Scientist: A phenylalanine sits in a loop of this target, an SMI1/KNR4 family (SUKH-1) protein from Flavobacteriaceae, at a site it shares with a run of glycines and several glutamates.

The target sequence is: MIKYEYLKEFEGNSGITSEKLSFLKLPERLPEDYIELLKQFNGGEGEVGEEYLVLHKADELIEINKDIEIAKFDKNIFVIGSNGGGEFVAIDFRNEKPIYILIPFIFEYDAIIELGSNIDELFERIYTVGFFE

The starting nanobody is: QVQLVESGGGLVQAGGSLRLSCAASGYTFNILAYGWFRQAPGKEREGVAAMNARRDRILYADSVKGRFTISRDKGKNTVYLQMDSLKPEDTATYYCAAITNPRSPSGFDHWGQGTQVTVSS

Colleague: That is the target's F105, and the glycines are its G84, G85 and G86. Numbering runs sequentially along each chain, with no antibody scheme. Every structure and binding effect here is computed, not measured.

Scientist: The first design pairs N52K in CDR2 with I99V in CDR3. The binder's N52 hydrogen-bonds to target E87, and its I99 rests on target G85. What happens?

Colleague: The pair is predicted to weaken binding, so the starting nanobody remains the current lead. The model cannot place the mutant with confidence, which leaves no contacts to explain the loss or assign it to either mutation.

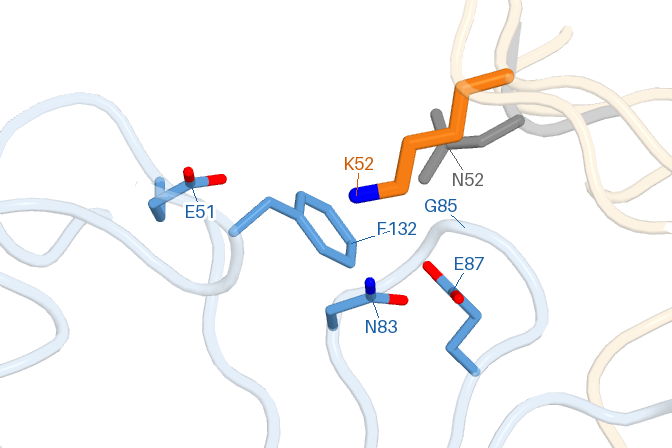
Binder mutation N52K near target E51, G85 and E87, with the old side chain gray, the new one orange and target residues blue. Throughout, dashed lines are the polar contacts of just the one model drawn; the description keeps to bonds found in a majority of the models.

Scientist: What about F108R in CDR3, where the binder's phenylalanine lies against target F105?

Colleague: Predicted binding is about the same, and the mutation is not kept. Arginine also leans on target F105, while binder L59 and P105 pick up target A111 and I64. Arginine's long, flat-ended side chain may substitute for a ring here.

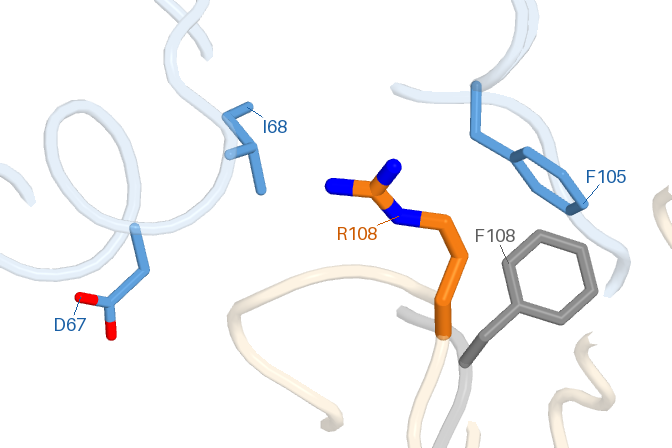
Binder mutation F108R with target D67, I68 and F105.

Scientist: And R103A? That CDR3 arginine lies along target E45 and forms a salt bridge with it.

Colleague: It comes out level with the current lead, which stays. Alanine only grazes target E45, V54 and H56, and binder P105 gains contact with target I64. The bridge seems to add little overall, perhaps because water competes for both charges.

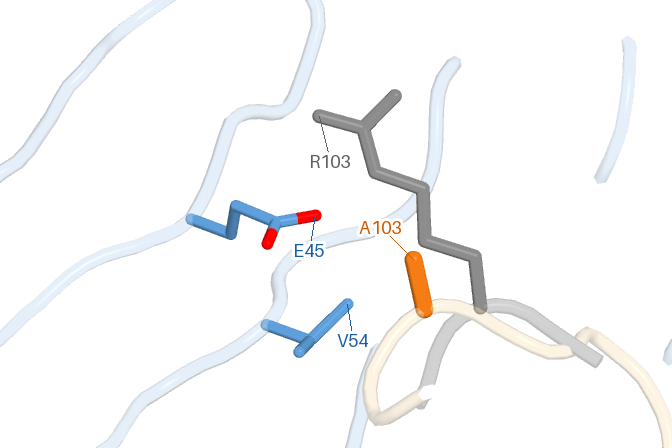
Binder mutation R103A with target E45 and V54.

Scientist: Take L32W in CDR1 with F108L. Binder L32 just brushes target G84, and F108 meets target F105.

Colleague: This is expected to be a much stronger binder, and it becomes the current lead. W32 settles against target Y52 and G84, while L108 keeps the F105 contact. The broad indole plausibly covers surface that leucine leaves open, though the mutations arrive together and neither can take sole credit.

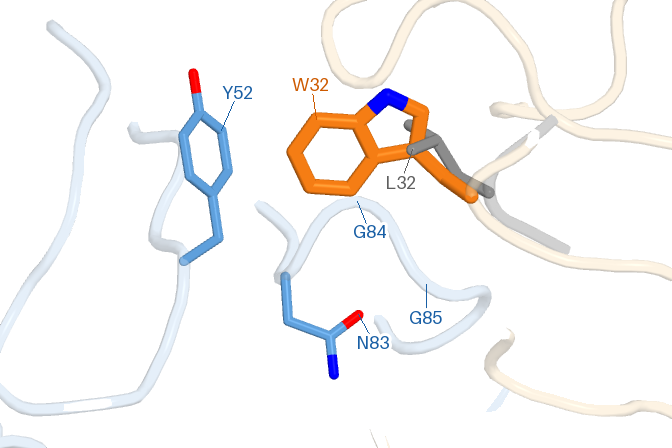
Binder mutation L32W with target Y52, G84 and G85.

Scientist: How does I99L fare with R103S? Binder I99 now skims the target's glycines and F105, and R103 bridges to target E45 while sitting near the like charge of target K57.

Colleague: They come out behind in the prediction and are dropped. L99 presses on target G84, and S103 hardly reaches target E45, V54 or H56. Since losing that arginine was tolerated earlier, leucine's different branching is a suspect, but serine could also contribute.

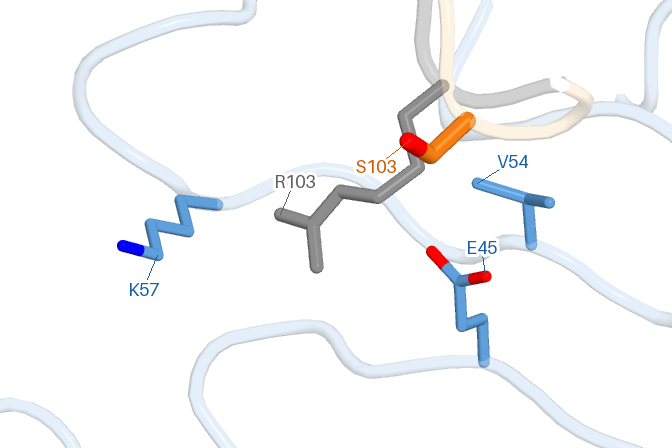
Binder mutation R103S with target E45, V54 and K57.

Scientist: Then R103A alone on the current lead, removing the same arginine from beside target E45 and K57?

Colleague: Again the prediction hardly moves, and arginine stays. Alanine makes only glancing contact with target E45, V54 and H56. Relief from repulsion by target K57 may offset the lost bridge.

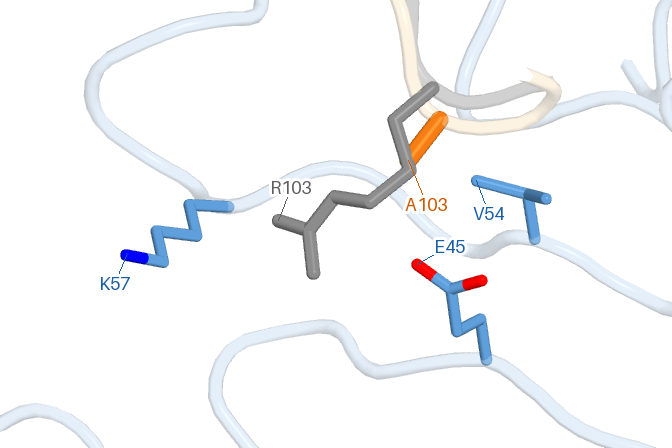
Binder mutation R103A with target E45, V54 and K57.

Scientist: What does A33L do? The CDR1 alanine sits on target G85.

Colleague: It is predicted to weaken binding sharply, so alanine is retained. Leucine still touches target G85, with no new partner. Glycine lets the binder come right up to the backbone, and there is probably little room for more than a methyl group.

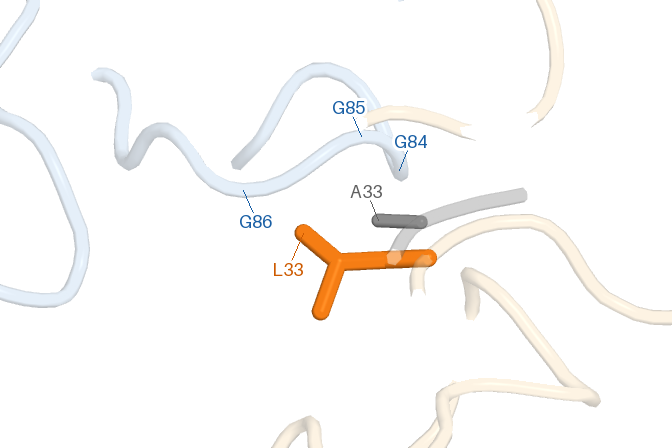
Binder mutation A33L with target G84, G85 and G86.

Scientist: And S106V in CDR3, where serine lightly touches target I68?

Colleague: No real change is predicted, and the current lead stands. Valine rests against target D67, a charged partner that likely offers a nonpolar side chain little reward.

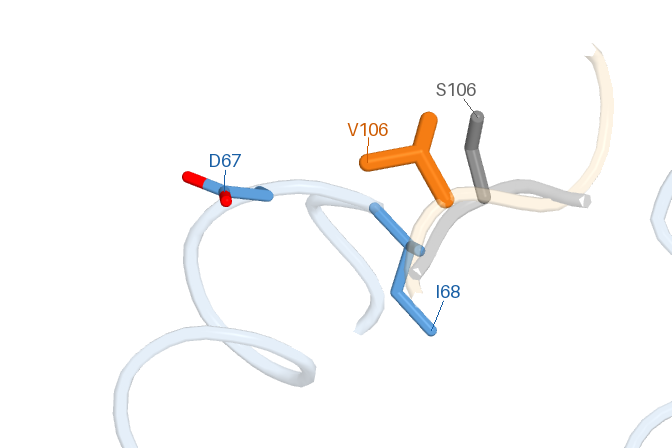
Binder mutation S106V with target D67 and I68.

Scientist: Consider R55K in CDR2 with L108F. Binder R55 forms a salt bridge with target E51, and L108 lies on target F105.

Colleague: That design comes out ahead in the prediction and takes over as the current lead. K55 preserves the bridge and adds a hydrogen bond to the backbone of target E50, while the restored F108 meets target F105. Either the extra bond or the ring-to-ring contact could account for the gain.

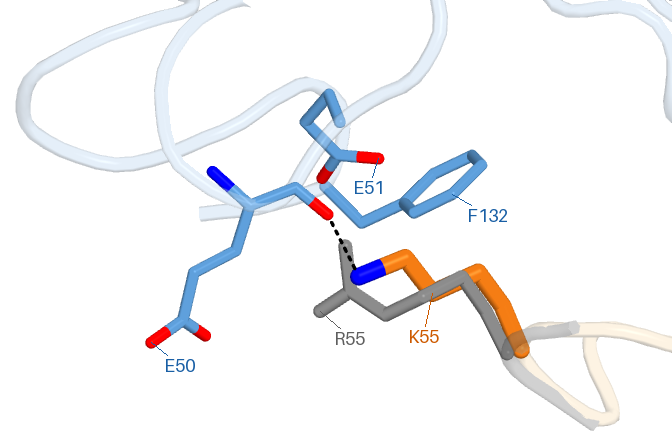
Binder mutation R55K with target E50, E51 and F132.

Scientist: What about N52F with K55F? Binder N52 now rests on target G85, and K55 holds target E50 and E51.

Colleague: A far weaker binder is expected, and both are discarded. F52 spreads over target G85, G86 and E87, while F55 only skirts target E50 and Y52. Binder P102 shifts from target Y52 to G84. Crowding at the glycines and the loss of lysine's polar bonds are both plausible costs.

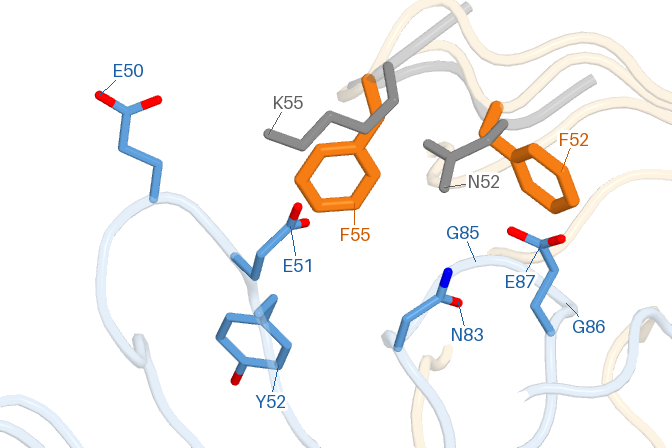
Binder mutations N52F and K55F with target E50, E51, Y52, G85, G86 and E87.

Scientist: How about P105G and F108H in CDR3? The binder's proline contacts target I64, and its phenylalanine contacts target F105.

Colleague: The prediction is essentially a tie, so neither is adopted. G105 has only faint contact with target H56, I64, I68 and F88. H108 stays against target F105, and binder N52 regains its hydrogen bond to target E87. Position 108 appears accommodating, and the proline's contact may be dispensable or compensated.

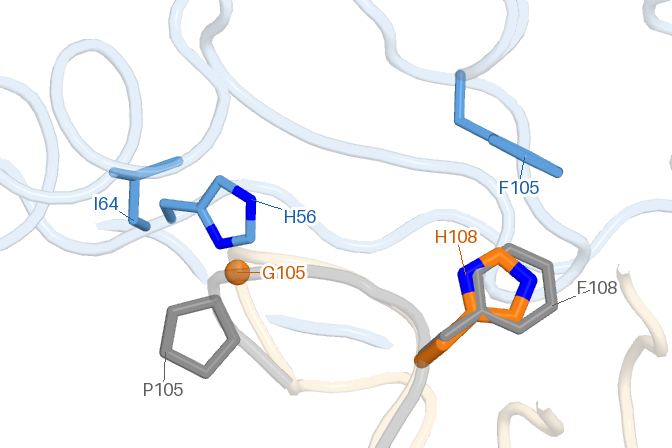
Binder mutations P105G and F108H with target H56, I64 and F105.

Scientist: Take K55N with P102L. Binder K55 bonds to target E50 and E51, and P102 in CDR3 lies against target Y52.

Colleague: Together they fall far behind in the prediction, leaving the current lead in place. N55 scarcely reaches target E51, while L102 touches target Y52, V54 and G84. Binder R54, L59 and A61 gain contacts, but R103 and P105 no longer nestle against target E45 and I64. Losing the charge may hurt, and replacing the rigid proline may reshape CDR3.

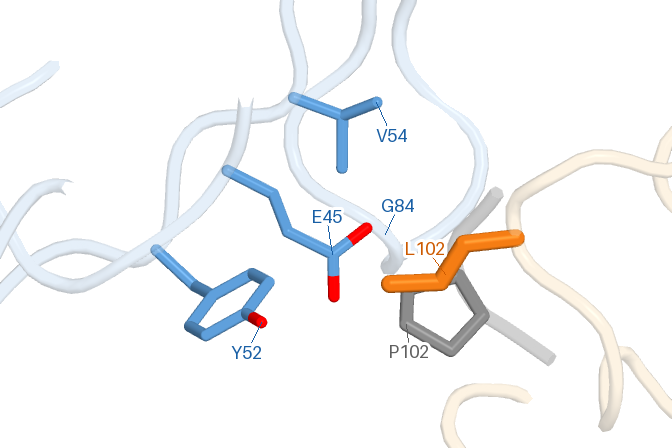
Binder mutation P102L with target E45, Y52, V54 and G84.

Scientist: And N52L with P105L, where the binder's asparagine sits on target G85 and its proline on target I64?

Colleague: These are predicted to weaken binding greatly and are not kept. L52 contacts target G85 and E87, and L105 contacts target E60 and I64. Binder I99 and P102 gain contact with the target's glycines, but K55 loses its bond to the target E50 backbone. Position 52 may need a compact polar residue, though none of its mutations is tested alone.

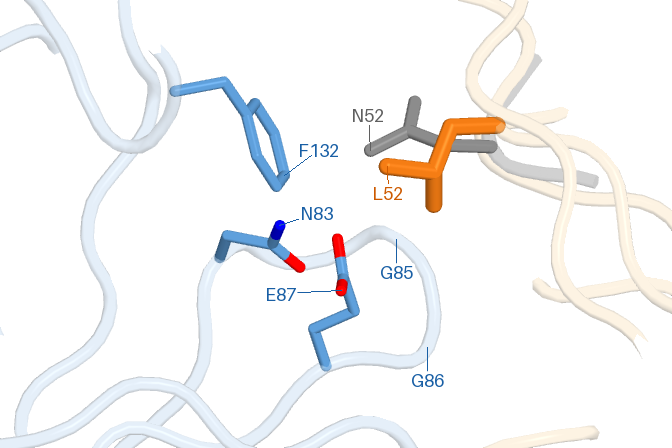
Binder mutation N52L with target G85, G86 and E87.

Scientist: What does R54V do? In the current lead, that CDR2 arginine forms a salt bridge with target E47.

Colleague: It is expected to give a weaker binder, so arginine remains. Valine finds no lasting partner on the target. It is short and uncharged, and the lost bridge is the likely cost.

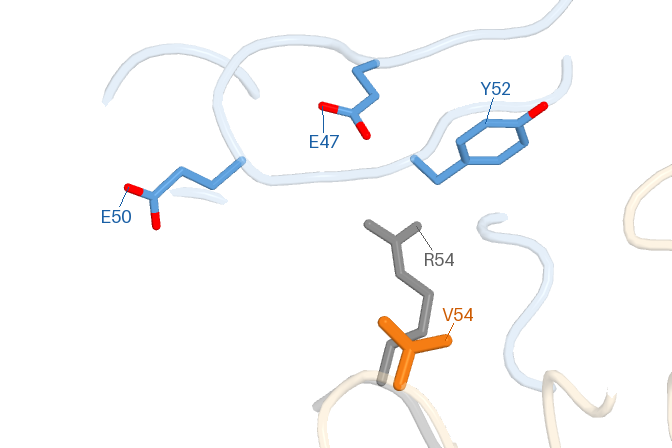
Binder mutation R54V with target E47, E50 and Y52.

Scientist: How does W32M go with R57N? Binder W32 covers target Y52 and G84, while R57 in CDR2 lies against target E87 and F132 and bridges to the glutamate.

Colleague: The design comes out behind in the prediction and is set aside. M32 keeps both partners, N57 keeps only target F132, and binder P105 slips off target I64. The missing salt bridge could be responsible, as could trading a broad ring for a narrow, flexible chain.

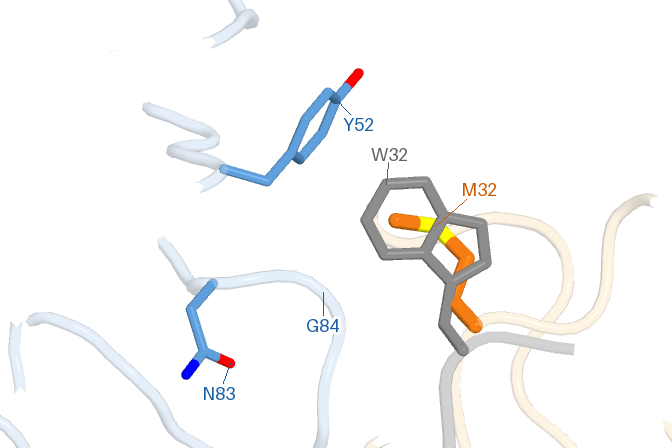
Binder mutation W32M with target Y52, N83 and G84.

Scientist: What of R54K with P102L? Binder R54 pairs with target E47, and P102 with target Y52.

Colleague: Predicted binding weakens markedly, and the current lead holds. K54 makes no stable contact despite its charge, so arginine's reach may matter. L102 again touches target Y52, V54 and G84, and again binder R103 and P105 lose their close fit with target E45 and I64. That repetition suggests the proline shapes the loop, although its mutation is never isolated.

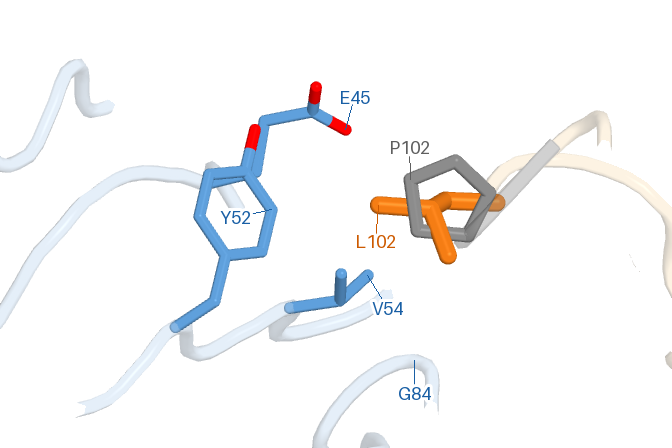
Binder mutation P102L with target E45, Y52, V54 and G84.

Scientist: And G107L? This CDR3 glycine has no consistent contact with the target.

Colleague: It is predicted to strengthen binding substantially and becomes the current lead. Leucine fits against target G86 and F88. Binder L59 gains target F105, while N52 leaves target G85. The new side chain probably fills vacant space and buries nonpolar surface.

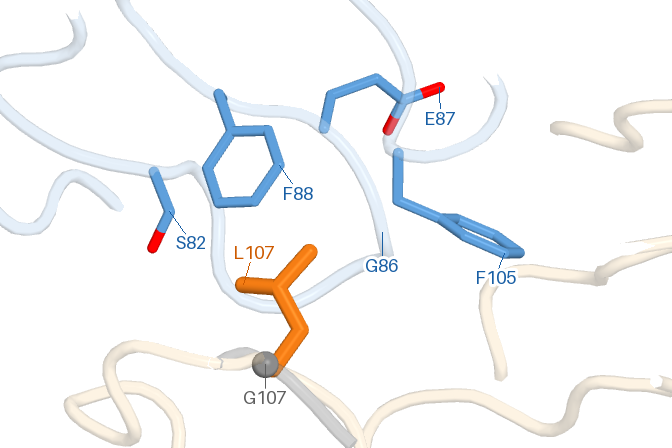
Binder mutation G107L with target S82, G86, E87, F88 and F105.

Scientist: Which design is best overall?

Colleague: That one, carrying L32W, R55K and G107L, with position 108 back at phenylalanine. It is expected to be a much stronger binder than the start, and its interface is modelled with confidence.

Its sequence is: QVQLVESGGGLVQAGGSLRLSCAASGYTFNIWAYGWFRQAPGKEREGVAAMNARKDRILYADSVKGRFTISRDKGKNTVYLQMDSLKPEDTATYYCAAITNPRSPSLFDHWGQGTQVTVSS

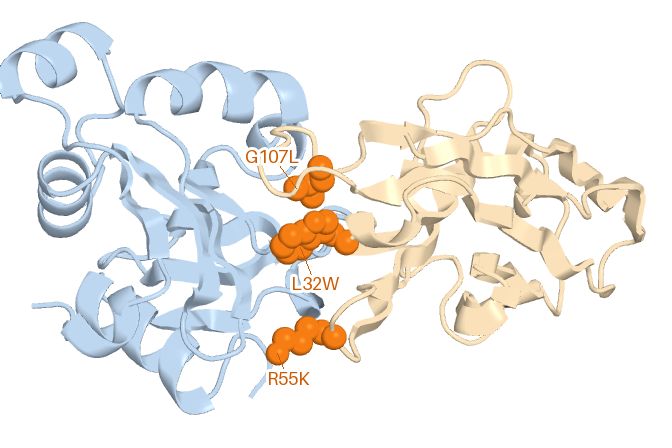
The whole final complex, with the target pale blue, the binder pale orange and side chains that differ from the start as orange spheres.

Scientist: So what does this target want from a binder?

Colleague: The predictions favor nonpolar cover for its aromatic residues and glycines. That means a broad ring at binder position 32 over target Y52 and G84, leucine at 107 against target G86 and F88, and a small alanine at 33 on target G85. Binder F37, A50, L59 and F108 surround target F105, with position 108 appearing to accept varied side chains.

They also favor long, positive CDR2 residues facing the glutamates: binder R54 for target E47, K55 for target E51 and the E50 backbone, and R57 for target E87. Binder R103 and S106 look less demanding.

They disfavor bulk at binder position 33 and valine at 54. On the less certain evidence of paired mutations, they also argue against removing the charge at 55 or 57, enlarging N52, or replacing I99 or P102. Extra size seems to pay where there is room, as at 107, and to cost where the binder already sits close to the target's backbone.